Biochemist: A cysteine set beside a tryptophan on a helix marks this site on our target, alpha-ribazole phosphatase from Bacteroidota.

The target sequence is: MEIHVIRHTRLIEGLNKCYGQSDIPVADSFQADAAEIKKLLQLPYDAVFCSPSKRCLMLSEELNLVEINIEPALKEMHFGSWENQSWDDIDRNQLEKWCNDFVNVRPPNGENLRDVYDRVINFIIDLKSKNYNKVLIITHAGVIRCIHAFFNNIALHEIFDIPVGFNEIFIYNT

The starting minibinder, 74 residues long, is: MSRIEELQQELREIQRRLDEFSDESTDRLMKLIFGGKPPSEELVEEIRRERRRLEREQHAILKEFMNVAFGRGP

Folding the sequences together gives this model.
């Protein structure tokens, strides 16, 4: 099975806030960004899976993809009570503890990296049990890092060393 | 060493300095209180000013961490 993975397009800049699962407007360049992503697609796909976040759904619509499977497992990390706060306003002790061990430390009412990895990899394992030849996943940087770490045996504490840009396609053979 | 690992080291060091400052400040204040001399406003302001200086340094390290980790968005 070929698993093709793309990230949503660029978001508005200059917010300086935490927004994991919170909806943030796409940048004014959305149509140009979506056009660049369309050139990277290797149609047709046997199935398309999309995060329920607006920024991912908007991209799926702009790409004219049909019969899209909406998958909650493909959501970005939930930052709990930190969502929609400026990074400057989040409690420094909580942030420091998270920065030192984001694999295990949860934002209050949120997810740690282990939680995200587990739900994403459970989805990938279930997907591998299907009889698809080629699939497309539309998701977020944190989820793509988890998928990449799984296929390349990268330790979770090294997750932010995995570069995930915009207007890229990631392909994994299984 | 990755930039994230370097920033984690810097965070541990600034936290150590904050903890050390907090312990020294508490000891200084407690000695005055048990000696029957409440700390002066000047001393309290000095301690508060130095703590804020250390906290601004910690804040700068945290901001760089977030920029390296999320600078392009989640």
């Amino acid at each position: 099975m070929e698993i093709h993975v793309i990230r949503h397009t660029r978001l508005i800049e200059g917010l300086n806030k935490c927004y994991g699962q919170s909806d943030i407007p796409v940048a004014d360049s959305f149509q140009a960004d979506a056009a660049e992503i369309k050139k990277l697609l290797q149609l047709p796909y046997d199935a398309v899976f999309c995060s329920p976040s607006k920024r991912c759904l908007m991209l799926s619509e702009e790409l004219n993809l049909v019969e899209i499977n909406i998958e909650p497992a493909l959501k970005e990390m939930h930052f709990g009570s930190w969502e929609n706060q400026s990074w400057d306003d989040i409690d420094r002790n909580q942030l420091e503890k998270w920065c030192n061990d984001f694999v295990n430390v949860r934002p209050p009412n949120g997810e740690n990296l282990r939680d995200v990895y587990d739900r994403v990899i459970n989805f990938i394992i279930d997907l591998k049990s299907k009889n698809y030849n080629k699939v497309l996943i539309i998701t977020h940087a944190g989820v793509i890092r988890c998928i990449h770490a799984f296929f390349n045996n990268i330790a979770l504490h090294e997750i932010f060393d995995i570069p995930v840009g915009f207007n890229e396609i990631f392909i994994y053979n299984t | 060493m990755s930039r994230i690992e370097e920033l984690q080291q810097e965070l541990r060091e600034i936290q150590r300095r904050l903890d050390e400052f907090s312990d020294e400040s508490t000891d200084r204040l407690m000695k005055l209180i048990f000696g029957g001399k409440p700390p002066s406003e000047e001393l309290v302001e000095e301690i508060r000013r130095e703590r804020r200086r250390l906290e601004r340094e910690q804040h700068a390290i945290l901001k760089e961490f977030m920029n390296v980790a999320f600078g392009r968005g989640p």

How do they meet?

Structural biologist: The complexes are computed models, so every structure and outcome is a prediction, not a measurement. That cysteine is the target's Cys99, and the binder's first and third helices both reach it. The third also covers target Trp87, Trp98 and Phe160, while the binder's tail runs past target Arg7.

Biochemist: The first trial changes the binder's glutamine 58 to tyrosine and methionine 66 to tyrosine. What happens?

Structural biologist: The variant is far inferior to the start by the score. In the third helix, Met66 rested against target Trp87, Leu95 and Trp98, while Gln58 only grazed the target. The variant cannot be placed reliably. A rigid ring may fit poorly where methionine lay, but either mutation could be responsible.

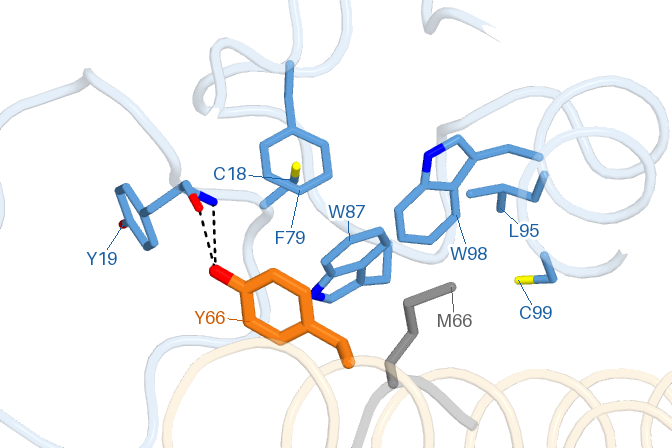
Methionine 66 to tyrosine, with the old side chain gray, the new one orange, and target residues, including Trp87, Leu95 and Trp98, blue. Dashes in these pictures mark polar contacts in a single prediction; the discussion ignores those that don't recur across predictions.

Biochemist: What about glutamine 58 to proline with proline 74 to lysine?

Structural biologist: That is predicted to bind more weakly. In the tail, Pro74 lay against target Tyr19 and Glu76, its backbone hydrogen bonded to His8; lysine finds no lasting partner. Binder Leu62 also replaces Leu11 against target Cys99. The loose tail could matter, as could a helix-disrupting proline at 58.

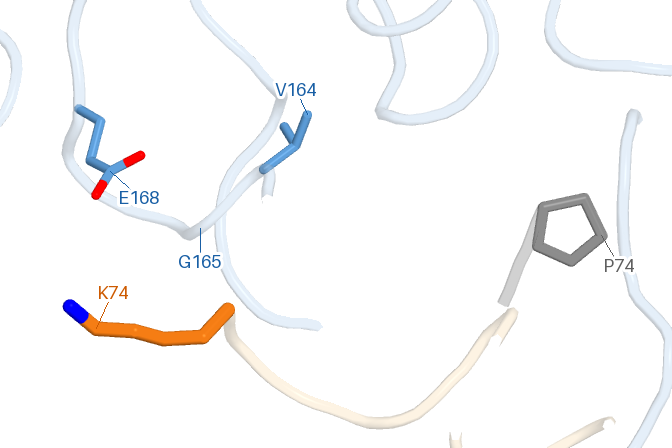
Proline 74 to lysine near target Val164, Gly165 and Glu168, with the old binder overlaid on the new pose.

Biochemist: And serine 2 to alanine with arginine 72 to tyrosine?

Structural biologist: The predicted effect is strongly negative. These loop positions lose hydrogen bonds, from Ser2 to target Asp161 and from the Arg72 backbone to target Arg7. Tyr72 lies instead on target Tyr19 and Trp87, and binder Phe70 loses Trp87, though Ile4 gains target Phe102. Neither mutation can be singled out.

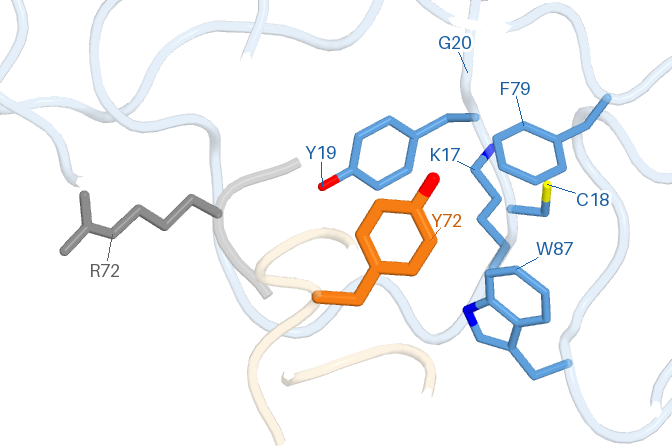
Arginine 72 to tyrosine near target Tyr19 and Trp87, with the old binder overlaid on the new pose.

Biochemist: What does methionine 66 to tryptophan do?

Structural biologist: It is predicted to bind much more weakly. Trp66 keeps target Trp87 and reaches Cys18, but leaves Leu95 and Trp98. Binder His59 and Lys63 now meet Trp87, while Phe70 loses it. Together with the tyrosine variant, this suggests the hollow suits a slim, flexible side chain.

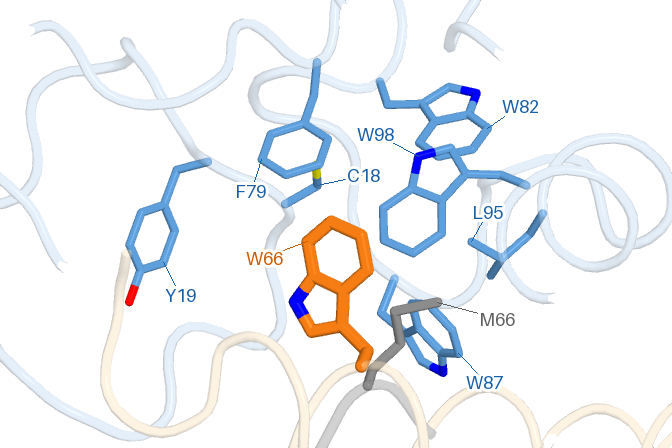
Methionine 66 to tryptophan among target Cys18, Trp87, Leu95 and Trp98.

Biochemist: How does glutamine 8 to threonine fare?

Structural biologist: By the score, it is far inferior. From the first helix, Gln8 hydrogen bonded to the backbone of target Cys99; with threonine, no dependable arrangement emerges. Threonine is probably too short for that bond, and its branching is less suited to a helix.

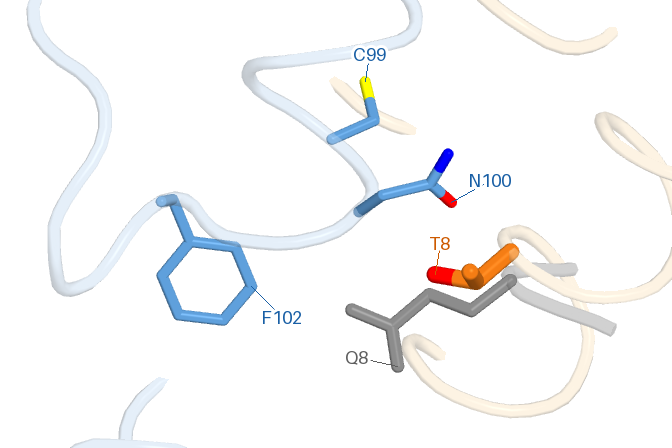
Glutamine 8 to threonine beside target Cys99, Asn100 and Phe102.

Biochemist: Suppose glutamine 8 to threonine comes with phenylalanine 65 to valine?

Structural biologist: The predicted effect is again strongly negative. Phe65, in the third helix, sat against target Trp98, Cys99 and Phe102, and the variant's placement is uncertain. Since Thr8 alone is so costly, this says little about valine.

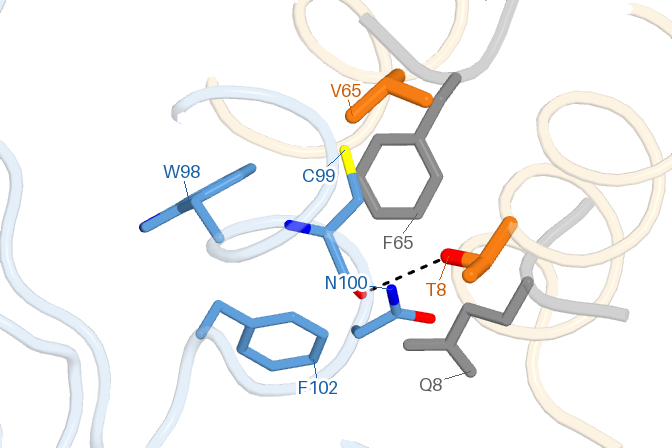
Phenylalanine 65 to valine and glutamine 8 to threonine near target Trp98, Cys99 and Phe102.

Biochemist: What of histidine 59 to tyrosine?

Structural biologist: The score is essentially unchanged, so the start remains the current lead. His59, in the third helix, touched and hydrogen bonded to target Asp88. Tyrosine leans on target Arg92 instead, and binder Leu62 gains Cys99. The new packing may offset the lost bond.

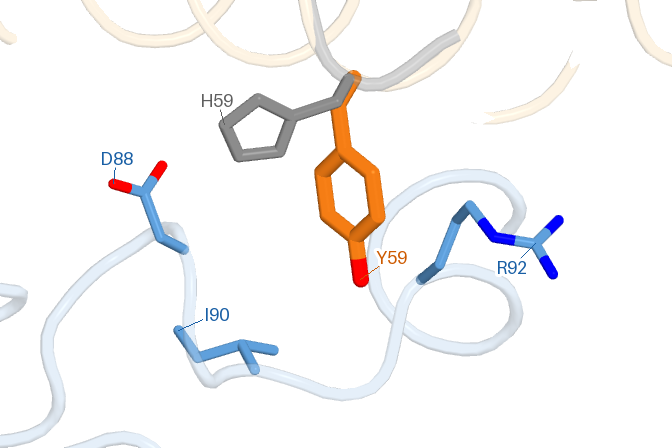
Histidine 59 to tyrosine beside target Asp88, Ile90 and Arg92.

Biochemist: And isoleucine 4 to histidine with phenylalanine 65 to leucine?

Structural biologist: That pair is predicted to bind far more weakly. Ile4, in the first helix, covered target Phe160, and Phe65 covered the patch around target Cys99. The new contacts cannot be trusted. Added polarity at 4 or the missing ring at 65 could each suit this greasy surface poorly.

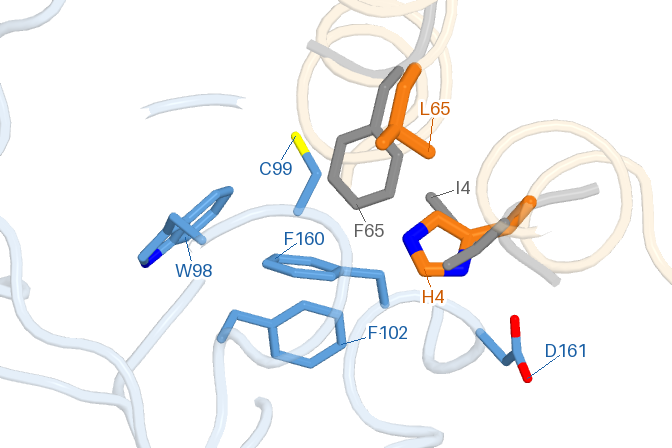
Phenylalanine 65 to leucine and isoleucine 4 to histidine, overlaid on the earlier pose near target Trp98, Phe102 and Phe160.

Biochemist: How about isoleucine 4 to leucine with lysine 63 to tyrosine?

Structural biologist: It is far inferior by the score. Leu4 meets target Phe160 as isoleucine did, and position 63, in the third helix, trades a glancing contact with target Asp88 for one with Asn16. The contacts don't explain the drop.

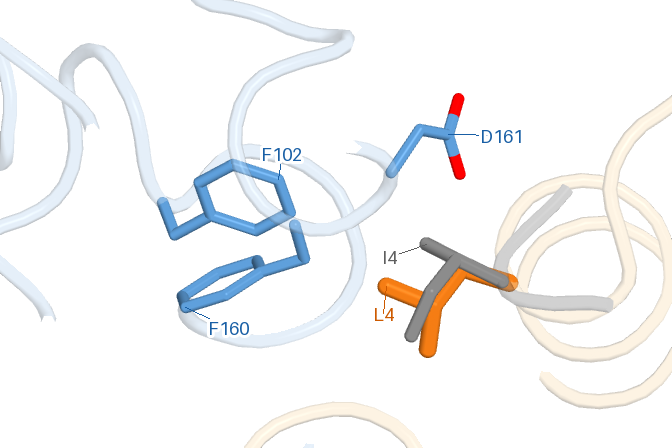
Isoleucine 4 to leucine near target Phe102, Phe160 and Asp161.

Biochemist: What follows from leucine 62 to arginine?

Structural biologist: A large negative effect is predicted. Leu62, in the third helix, nestled against target Arg92 and Leu95. Arginine keeps both and adds a salt bridge to target Glu96, but brings its positive charge close to Arg92. That repulsion, or the cost of partly burying a charge, may outweigh the bridge.

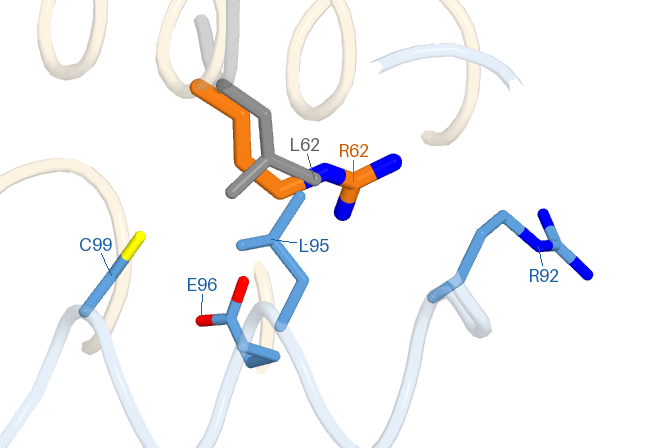
Leucine 62 to arginine among target Arg92, Leu95 and Glu96.

Biochemist: And leucine 11 to phenylalanine with phenylalanine 65 to valine?

Structural biologist: This variant is expected to bind much more weakly. Leu11, in the first helix, shared target Cys99 with Phe65, and the mutated binder has no convincing position. Every variant lacking Phe65 fares badly, which suggests the ring matters, but each carries another mutation.

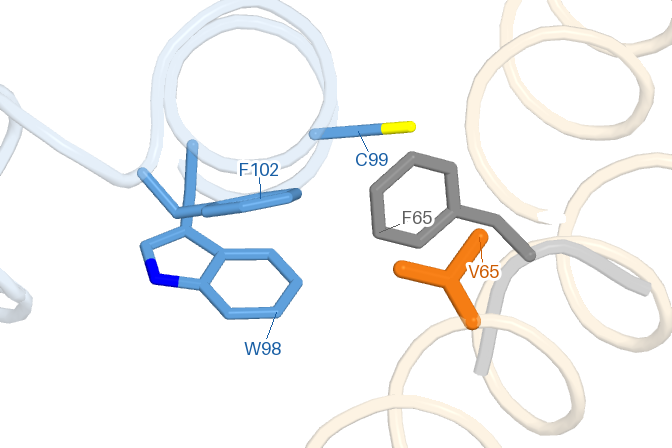
Phenylalanine 65 to valine beside target Trp98, Cys99 and Phe102.

Biochemist: What does phenylalanine 70 to tyrosine give?

Structural biologist: A design that is inferior by the score. Phe70, late in the third helix, sat among target Phe79, Trp87, Trp98 and Phe160. Tyrosine keeps all but Trp87. Its hydroxyl is probably awkward in this aromatic pocket, where it gains no hydrogen bond.

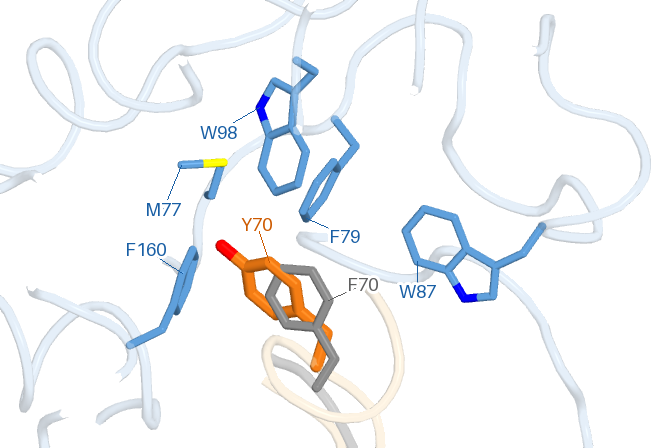
Phenylalanine 70 to tyrosine among target Phe79, Trp87, Trp98 and Phe160.

Biochemist: And arginine 72 to lysine?

Structural biologist: The predicted effect is neutral, and the mutation is not kept. The backbone hydrogen bond to target Arg7 gives way to faint contact with Arg7 and Phe166, while binder Gln58 settles against target Arg92. That particular bond seems dispensable.

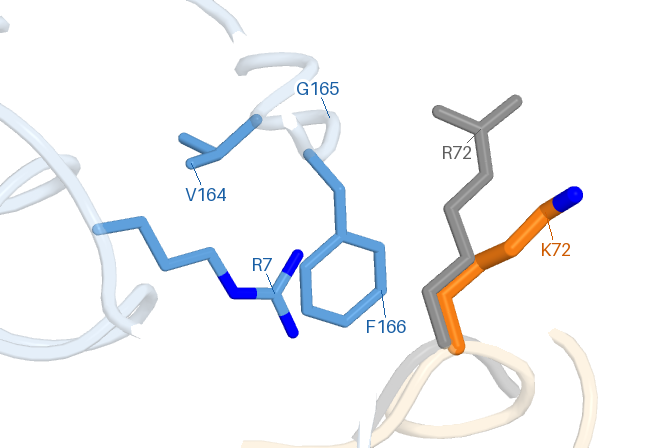
Arginine 72 to lysine near target Arg7 and Phe166.

Biochemist: What happens with proline 74 to glutamine?

Structural biologist: It is predicted to bind more tightly and becomes the current lead. Where proline rested on target Tyr19 and Glu76, glutamine lies against Cys18 and Tyr19 and hydrogen bonds to the backbone of Lys17, Tyr19 and Gly20. Binder Leu62 also takes over target Cys99 from Leu11. An amide both donates and accepts hydrogen bonds, which may explain why it engages this target loop when lysine does not.

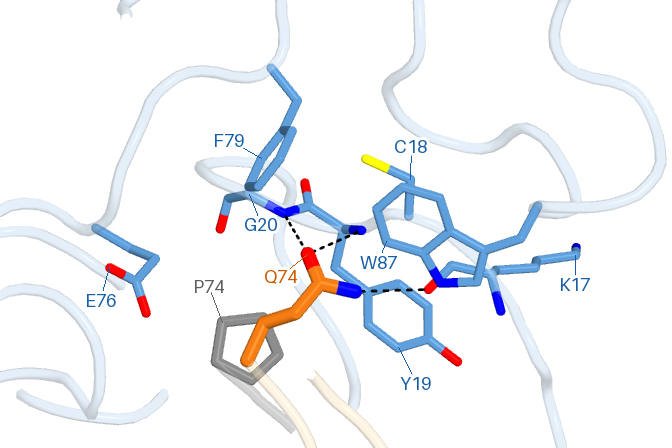
Proline 74 to glutamine beside target Lys17, Cys18, Tyr19 and Gly20.

Biochemist: On that design, what about glutamine 15 to arginine with arginine 72 to aspartate?

Structural biologist: The pair is superior by the score, so both join Gln74 in the current lead. Gln15, in the first helix, only brushed target Glu96; arginine lies along it, forms a salt bridge and hydrogen bonds to target Asn93. Asp72 swaps the backbone bond to target Arg7 for a salt bridge and touches Phe166. Binder Gln58 also gains hydrogen bonds to Asn93 and Glu96. Both mutations pair opposite charges, a plausible benefit, but their shares cannot be separated.

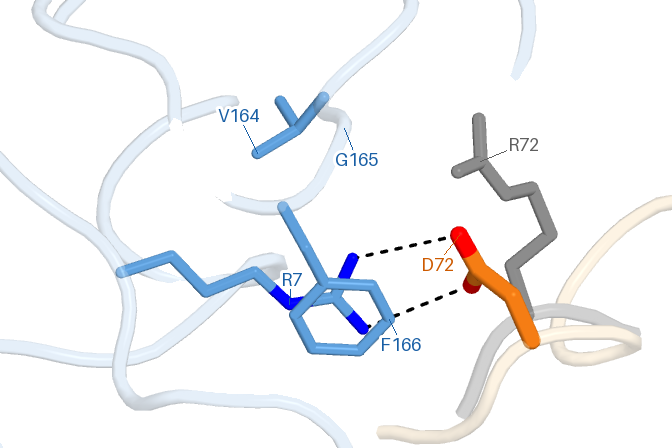
Arginine 72 to aspartate near target Arg7 and Phe166.

Biochemist: How do alanine 60 to arginine and asparagine 67 to glutamine fare together?

Structural biologist: They are about level with the current lead by the score, and neither is carried forward. Both third-helix positions lack a stable target contact before and after, which probably explains the indifference.

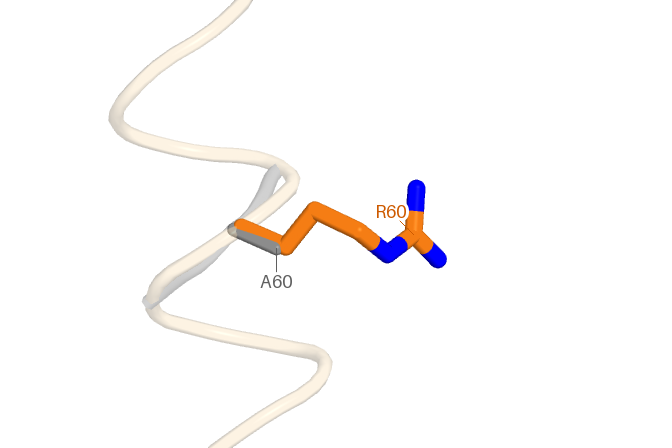
Alanine 60 to arginine, with no target residue near enough to draw.

Biochemist: And arginine 15 to leucine?

Structural biologist: The predicted effect is negative, so arginine stays. Leucine still touches target Glu96 but loses the salt bridge and the hydrogen bond to Asn93. Binder Gln58 loses its bond to Asn93 too, although Gln74 gains target Phe79. Packing alone seems a poor substitute for arginine's polar contacts.

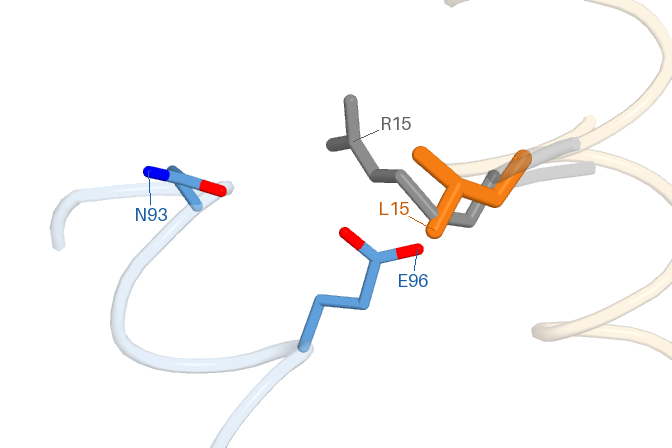
Arginine 15 to leucine beside target Asn93 and Glu96.

Biochemist: Which design is best overall?

Structural biologist: The one carrying glutamine 15 to arginine, arginine 72 to aspartate and proline 74 to glutamine. It is far superior to the start by the score, and its interface is modelled with confidence.

Its sequence is: MSRIEELQQELREIRRRLDEFSDESTDRLMKLIFGGKPPSEELVEEIRRERRRLEREQHAILKEFMNVAFGDGQ

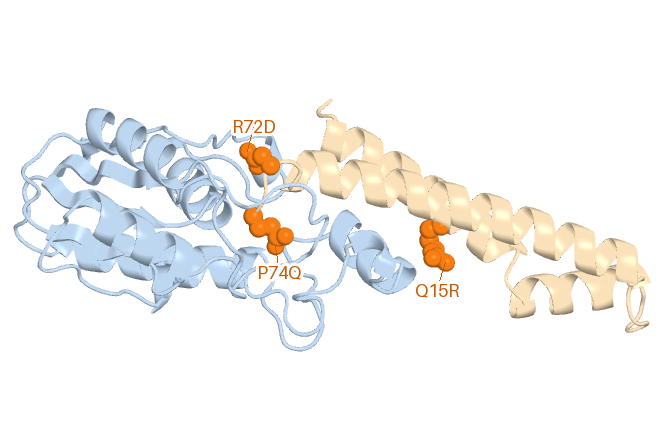
The whole final complex, with the target pale blue, the binder pale orange and the side chains that differ from the start as orange spheres.

Biochemist: So what does this target want from a binder?

Structural biologist: The predictions favor a closely fitted hydrophobic center: flexible Met66 against target Trp87, Leu95 and Trp98, Phe70 in the aromatic pocket, and uncharged Leu62 beside target Arg92. Binder Ile4 and Phe65 probably belong to that center too, though their evidence comes from paired mutations.

Around it, they favor matched polar groups: Gln8 and Gln74 reaching the target's backbone, positive Arg15 facing target Glu96 and, with its own contribution unresolved, negative Asp72 facing target Arg7. Binder positions 59, 60 and 67 tolerate the changes tried. The predictions argue against bulky rings at 66, a hydroxyl on the ring at 70, positive charge at 62, a short branched residue at 8 and a purely greasy one at 15.